Researcher: The target is a RidA family protein from Pseudomonas: MKIIACENIAPPKGHYSLAVRQGDLIFLSGIIPEIEEGGAQAFEVQVRSVFTKCEAILTASESDLQRVISCTAYIVGIENWELFNSVYAQLMGAHRPVRSVVPVPALHHGSSVELQVIASVL

The starting binder is a nanobody: QVQLQESGGGLVQAGGSLRLSCAASGTDISGLSMGWYRQAPGKQREWVAGIGILGATKYADFVKGRFTISRDNAKNTVFLQMNSLKPEDTAVYYCNRDVGRSLKTDDPWGKGTQVTVSS

Structure prediction before any mutation:
């Protein structure tokens, strides 16, 4: 098992890894949006933020978004499901990994979305 | 029909700079990870750099911060800024979708652009 670091993403402060590689598979910990100073961000901006971070981690792992196999998204509030689906479709295009979208009561640091993926290497 | 046209190569002295361009047609690169490759005479083609759909970049170790890959999706174009060029950078440079070191792609290769670095 190889622990993956990403130059543009702060290393975890807790008892977990950002991502691990085992053979041809890469497992990412849950990704929350980049929280900007000055207040809450719109849900769509948060979705784009988690995918941007996901791409950065995958790229550091010799992978990319088109190699995602499994995608689990946790969203605060079922009312955000359709907007999540719309933004997701824009970003993933023709790529169709297995997917779950799970409404939750709350996420860490006031986030409205958290993304967890499994991907293959290039 | 996918076509890739590389340009911007030439003859430059060691320490110099060049900016390569890759214009794509027949496909929209905004949804693709894109990469640069190079091939010196008698050598195998090797991966140089890649850029993801959302702008994440990665580079081969021999780049050592000298090259920068970028993209302009509105122009359907990928760029490679090459600084601090060395004679060992002499090669024909190609772009394609980013397939990493495997070099396996279904897209055709372009003619490439020759970069020659004199000592």
């Amino acid at each position: 098992m190889k622990i993956i670091a990403c130059e543009n993403i702060a290393p975890p402060k807790g008892h977990y890894s950002l991502a691990v590689r085992q053979g041809d598979l890469i497992f990412l910990s849950g990704i929350i949006p980049e929280i900007e100073e000055g207040g809450a961000q719109a849900f769509e901006v948060q979705v784009r933020s988690v995918f941007t971070k996901c791409e950065a981690i995958l790229t550091a792992s010799e992978s990319d978004l088109q190699r995602v196999i499994s995608c689990t998204a946790y969203i605060v509030g079922i009312e955000n499901w359709e907007l999540f689906n719309s933004v997701y479709a824009q970003l993933m295009g023709a790529h169709r990994p297995v997917r779950s979208v799970v409404p939750v009561p709350a996420l860490h640091h006031g986030s409205s979305v958290e993304l967890q993926v499994i991907a293959s290497v290039l | 029909q996918v076509q890739l046209q590389e340009s911007g190569g030439g003859l430059v002295q060691a320490g110099g700079s060049l900016r390569l361009s890759c214009a794509a047609s027949g496909t929209d690169i905004s949804g693709l990870s894109m990469g640069w490759y190079r091939q010196a005479p008698g050598k195998q083609r090797e991966w140089v750099a890649g850029i993801g759909i959302l702008g994440a970049t990665k580079y081969a170790d021999f780049v050592k911060g000298r090259f920068t890959i970028s993209r302009d999706n509105a122009k359907n174009t990928v760029f490679l800024q090459m600084n601090s060029l060395k004679p060992e950078d002499t090669a024909v440079y190609y772009c394609n979708r980013d397939v990493g070191r495997s070099l396996k792609t279904d897209d055709p290769w372009g003619k490439g652009t020759q970069v020659t670095v004199s000592s």

Where do they meet?

Modeller: At a mostly helical patch of the target, including Phe51, Glu55, Thr59, Leu65 and Gln66, with Glu62 and Asp64 in a loop. Numbering is sequential along each chain, not an antibody scheme. In the binder's CDR2, residues 53 to 56 make backbone hydrogen bonds to Glu55, and Leu54 rests against Phe51 and Leu65. CDR1 reaches Asp64 and Gln66. All structures and outcomes here are computed predictions, not measurements.

Researcher: Each round mutates the best design so far. What does D98N do?

Modeller: It ranks better and is kept. In CDR3, Asp98 only grazes target Leu122, while Asn98 also grazes Asp64. Removing a negative charge near that acid may help. Binder Ser33 gains a backbone hydrogen bond to target Gln66, and binder Ile53 shifts its packing from Gln66 to Leu65.

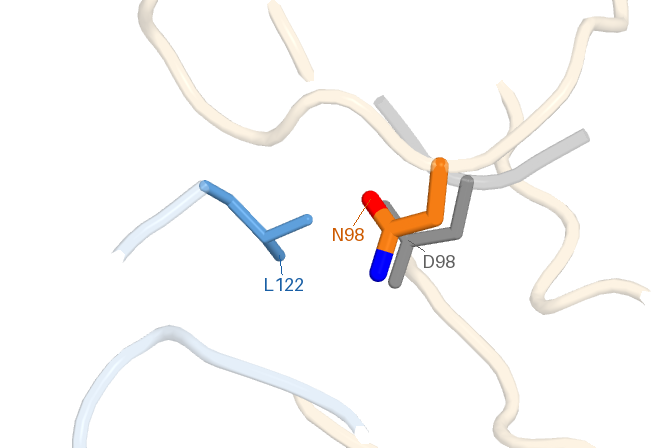
D98N near target Leu122, with the old side chain gray, the new one orange and the target blue. Here and below, any dashes link polar atoms that lie close in one sampled model; some don't hold up in repeat predictions, and the text doesn't count them.

Researcher: And S33K, in CDR1?

Modeller: The predicted effect is negative. Lysine forms a salt bridge with target Asp64, but gives up serine's hydrogen bonds to Asp64 and Gln66. Binder Gly31 also loses its bond to Gln66, and binder Arg101 its salt bridge to target Glu62. The new charge pair apparently cannot repay those losses.

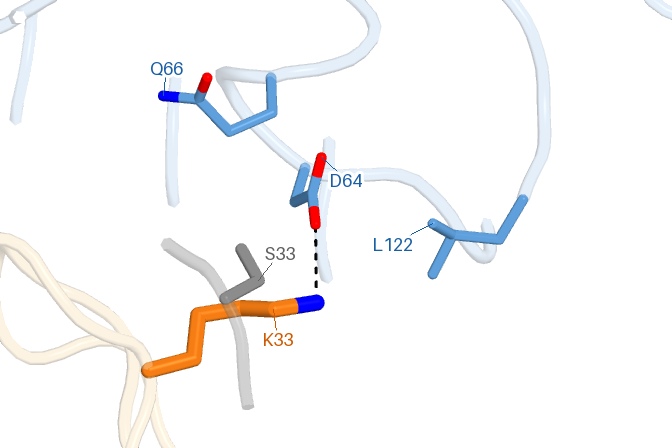
S33K with target Asp64, Gln66 and Leu122.

Researcher: What about A56T, in CDR2?

Modeller: It ranks about the same, so alanine stays. Threonine keeps the contacts with target Glu55 and Thr59, adds a hydrogen bond to Glu55 and touches the target's own Ala56. Binder Lys58 also bonds to the Thr59 backbone. These extra contacts bring no clear benefit.

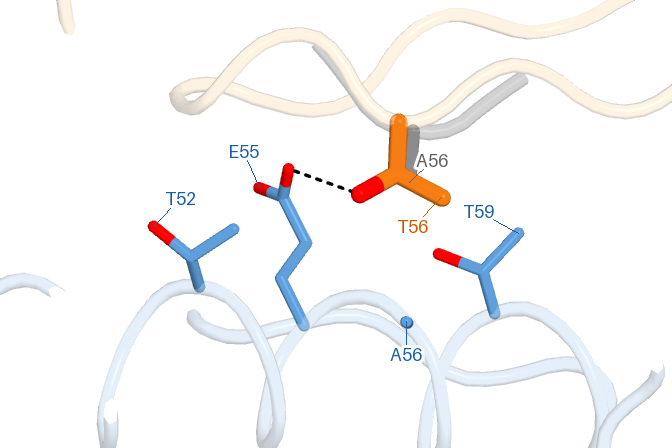
A56T with target Thr52, Glu55, Ala56 and Thr59.

Researcher: And its neighbour, T57S?

Modeller: The ranking is essentially unchanged, and Thr57 remains. Either residue only brushes target Thr59, so the methyl group probably matters little.

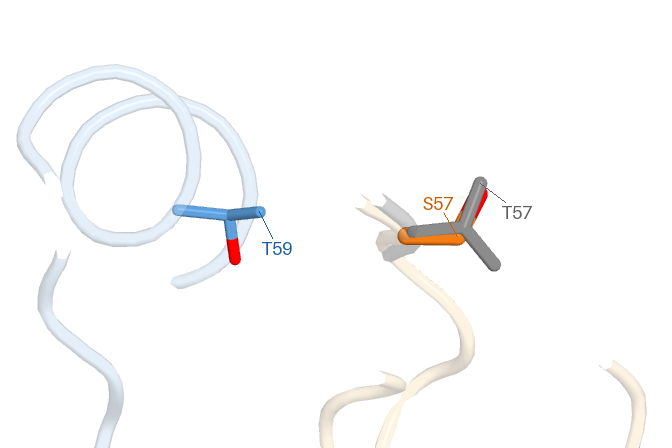
T57S beside target Thr59.

Researcher: How does L54W fare?

Modeller: It is predicted to bind far worse. Leucine fits against target Phe51, Glu55 and Leu65, whereas the tryptophan variant cannot be placed reliably. Its ring may be too large for the space.

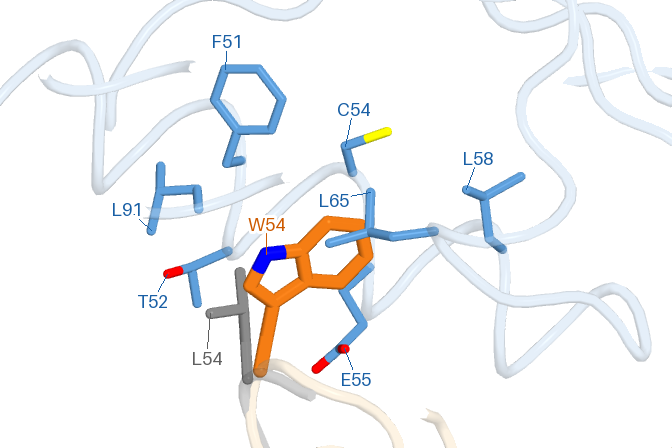
L54W laid onto the earlier design's pose, with target Phe51, Glu55 and Leu65.

Researcher: What about L54G?

Modeller: That ranks far worse too, with no dependable binding arrangement. Glycine removes the side chain that covered target Phe51 and Leu65, and may also loosen the loop.

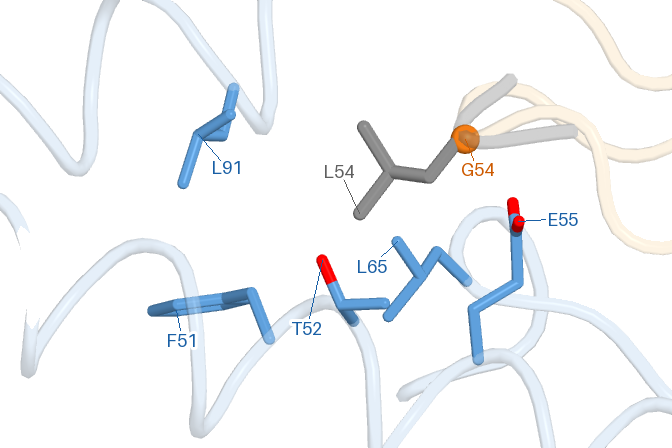
L54G laid onto the earlier design's pose, with target Phe51, Leu65 and Leu91.

Researcher: And L54K?

Modeller: The predicted effect is strongly negative, and the binder's position becomes uncertain. Lysine presumably brings a charge into the largely hydrophobic spot that leucine filled, at a cost that nearby target Glu55 does not offset.

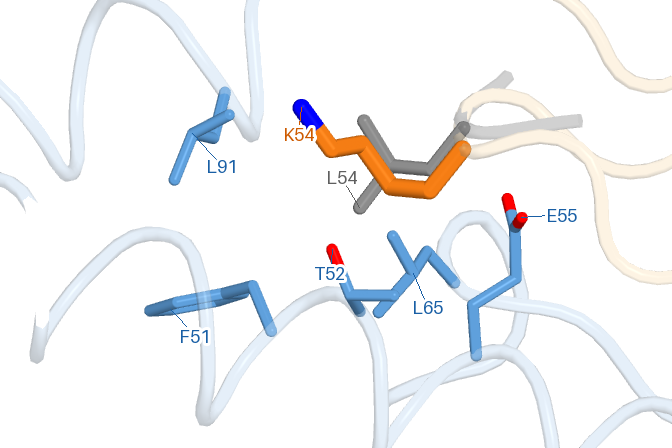
L54K with target Phe51, Glu55 and Leu65.

Researcher: What happens with S33R?

Modeller: It ranks far worse. Arginine could in principle pair with target Asp64, but no trustworthy complex emerges. Taken with lysine, this suggests that the small, hydrogen-bonding serine fits better than a long positive side chain.

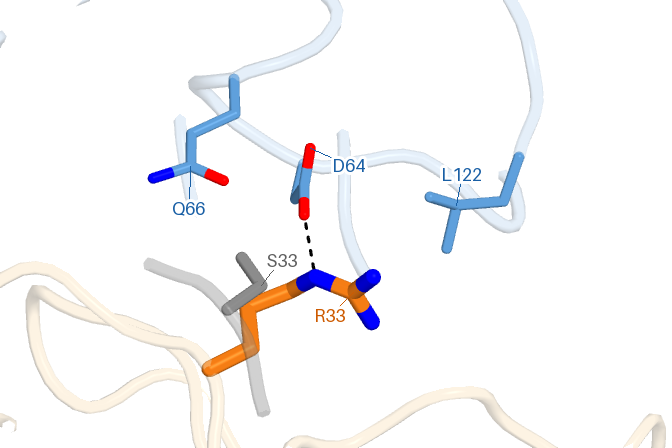
S33R with target Asp64, Gln66 and Leu122.

Researcher: And S33L/G100I together?

Modeller: The pair is predicted to bind worse. Leu33 lies against target Asp64 and Gln66 without serine's hydrogen bonds, while Ile100 in CDR3, like glycine, hardly reaches target Leu122. Binder Leu54 gains contact with target Thr52, but Gly31 loses its bond to target Gln66 and Ile53 leaves target Leu65. The lost bonds are a plausible cause, though the two mutations cannot be separated.

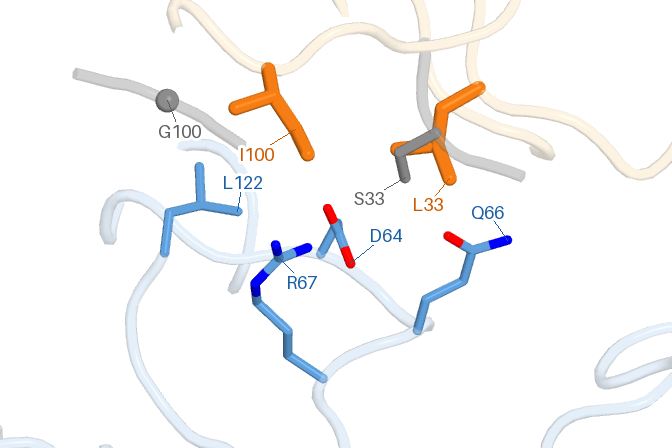
S33L/G100I with target Asp64, Gln66, Arg67 and Leu122.

Researcher: What does L54I/G100D do?

Modeller: It ranks worse. Ile54 keeps leucine's contacts and adds target Thr52 and Leu91, while binder Ile53 moves from target Leu65 to Gln66. Asp100 still only skims target Leu122. Either isoleucine's branching or the added acid near an acidic surface could be responsible.

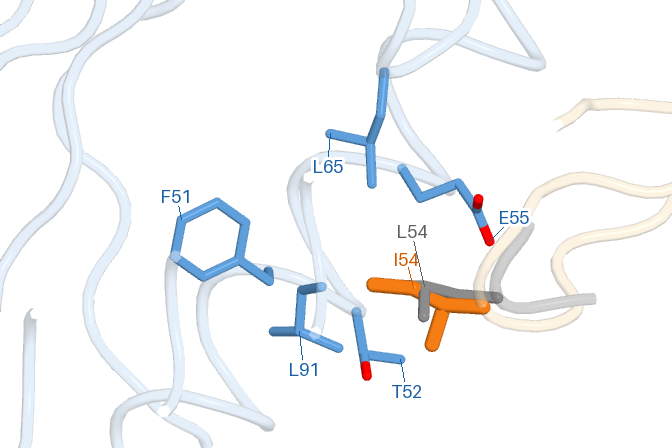
L54I with target Phe51, Thr52, Glu55, Leu65 and Leu91.

Researcher: And G52H, in CDR2?

Modeller: The predicted effect is large and negative. Gly52 scarcely touches target Glu55, yet with histidine the binder finds no convincing placement. The loop may need glycine's small size or backbone freedom.

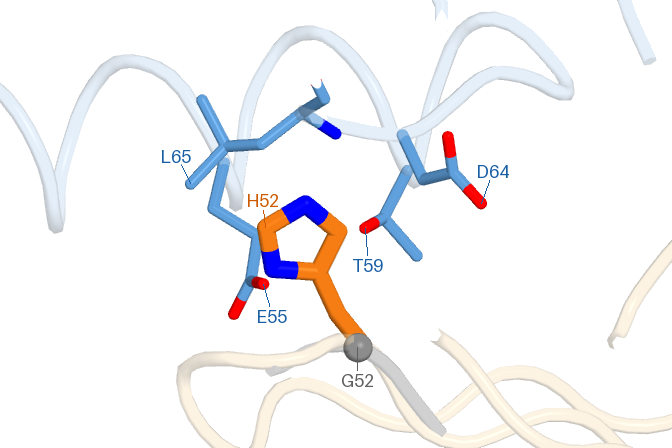
G52H laid onto the earlier design's pose, with target Glu55, Thr59, Asp64 and Leu65.

Researcher: How about A56G/S102N?

Modeller: This design ranks worse. Binder Gly56 retains the backbone bond to target Glu55 but loses alanine's packing against Glu55 and Thr59. Position 102 in CDR3 stays at the fringe of target Leu122. The missing methyl group is the likelier cause, although it is not tested alone.

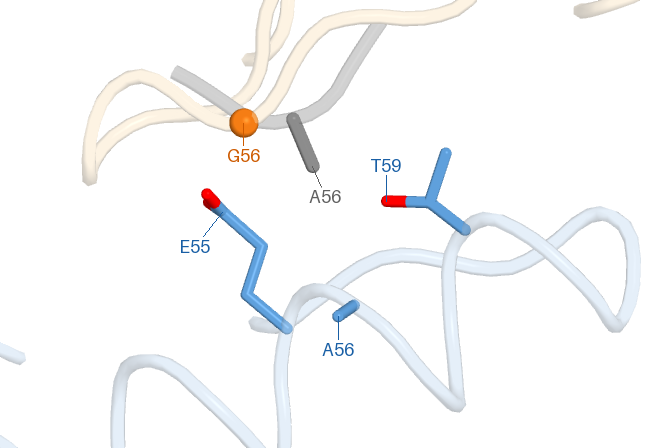
A56G with target Glu55, Ala56 and Thr59.

Researcher: And K58L/L103G?

Modeller: It is predicted to bind better, and both mutations carry forward. Leu58 in CDR2 leans on target Thr59 as lysine did, and position 103 in CDR3 has no lasting target contact either way. Binder Ser33 loses its backbone bond to target Gln66, and binder Arg97 comes close to the similarly charged target Arg67. These contacts do not explain the gain, and neither mutation can take sole credit.

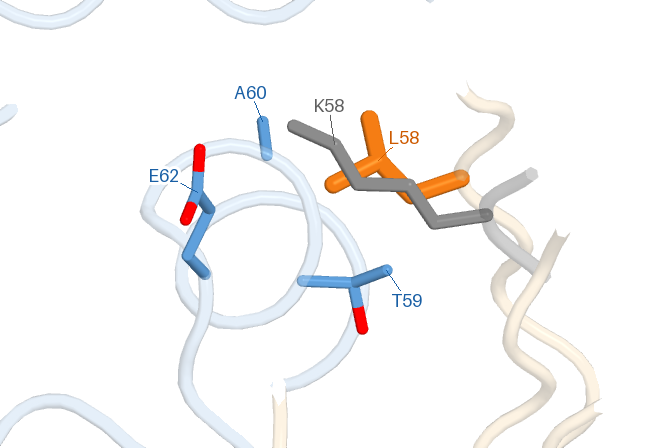
K58L with target Thr59, Ala60 and Glu62.

Researcher: What about I53M/R97H?

Modeller: The predicted effect is negative. Met53 keeps the backbone bond to target Glu55 and the packing against Leu65. His97 in CDR3 removes the like-charge approach to target Arg67 and makes no stable contact. Binder Ala56 loses touch with target Thr59, which may matter, but either mutation could be the cause.

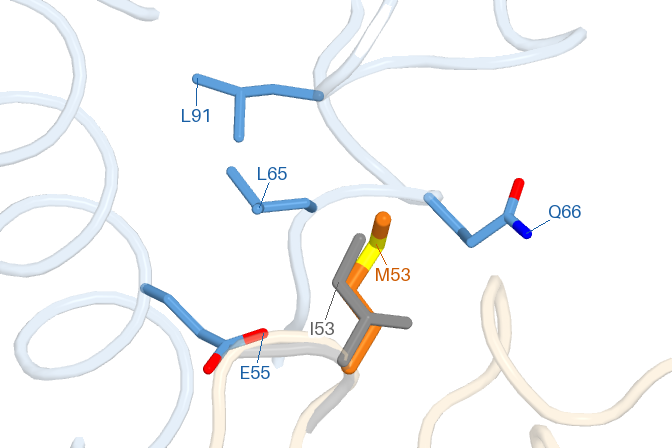
I53M with target Glu55, Leu65, Gln66 and Leu91.

Researcher: How does G100R fare?

Modeller: It ranks far worse. Where glycine barely met the target, arginine lies against target Glu62. Binder Arg97 moves clear of target Arg67, but binder Arg101 now approaches target Arg21, and binder Ile53 trades target Leu65 for Gln66. Repulsion and shifted packing may outweigh the new contact.

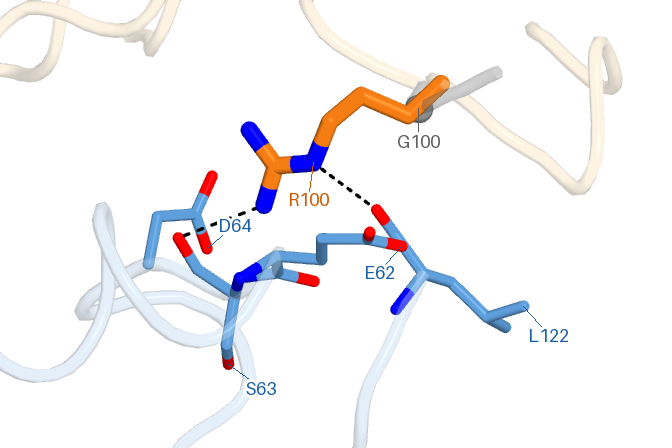
G100R with target Glu62, Ser63, Asp64 and Leu122.

Researcher: And I53K?

Modeller: The predicted effect is positive, making this the best design so far. Lys53 preserves the backbone bond to target Glu55 and the packing against Leu65, and adds a hydrogen bond to the backbone of target Leu91. Binder Arg97 is also no longer close to target Arg67. Lysine's carbon chain seems to do isoleucine's job while its amine reaches a new partner.

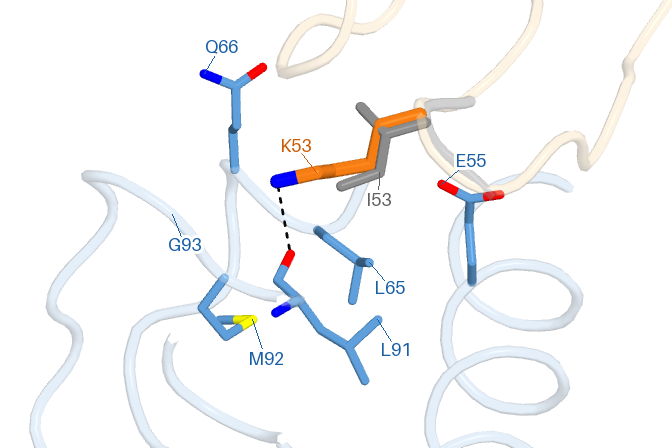
I53K with target Glu55, Leu65, Leu91 and Met92.

Researcher: What does L54D do?

Modeller: It is predicted to bind far worse, and no reliable complex forms in the prediction. A short acid probably covers target Phe51 and Leu65 poorly and repels Glu55. Leucine stays.

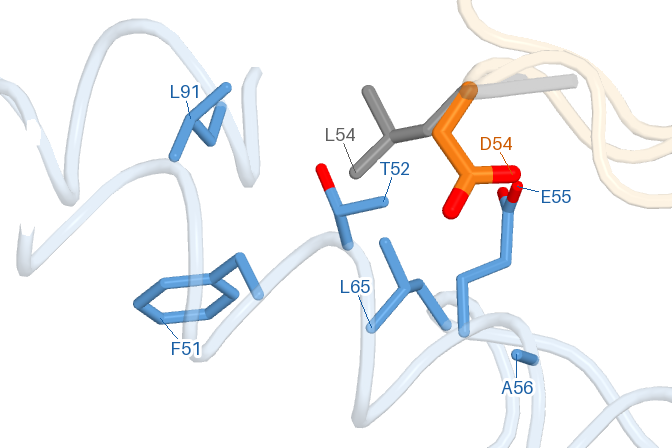
L54D laid onto the earlier design's pose, with target Phe51, Glu55 and Leu65.

Researcher: Which design is best overall?

Modeller: The one carrying I53K/K58L/D98N/L103G, which ranks far better than the start and has a confidently predicted interface: QVQLQESGGGLVQAGGSLRLSCAASGTDISGLSMGWYRQAPGKQREWVAGIGKLGATLYADFVKGRFTISRDNAKNTVFLQMNSLKPEDTAVYYCNRNVGRSGKTDDPWGKGTQVTVSS

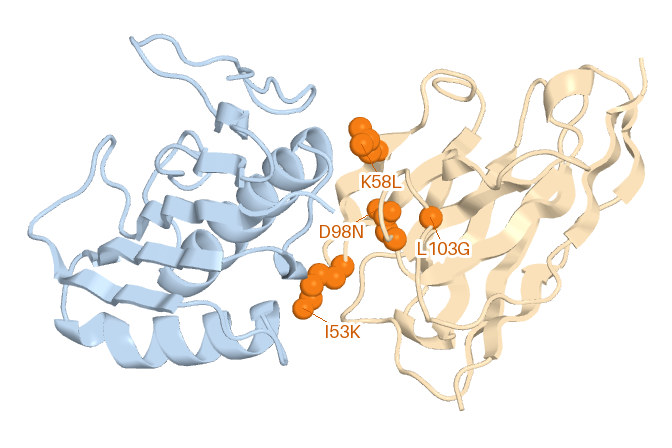
The final complex, with the target pale blue, the binder pale orange and side chains that differ from the start as orange spheres.

Researcher: So what does this target want from a binder?

Modeller: The predictions favor a CDR2 whose residues 53 to 56 hold target Glu55 through backbone hydrogen bonds. Binder position 54 is best served by leucine against target Phe51 and Leu65, position 53 by lysine reaching the target's Leu91 backbone, and position 56 by alanine or threonine against target Thr59. Alongside, the small, polar binder Ser33 bonds to target Asp64, and binder Arg101 pairs with target Glu62. Neutral asparagine is preferred to aspartate at binder position 98, while Leu58 and Gly103 are supported only as a pair.

In the binder, they argue against tryptophan, glycine or a charge at 54, long side chains at 33, and replacing the glycines at 52 and 100, where histidine and arginine respectively are the only mutations tested alone. Added contacts or charge pairs do not seem to pay when they displace existing hydrogen bonds and packing.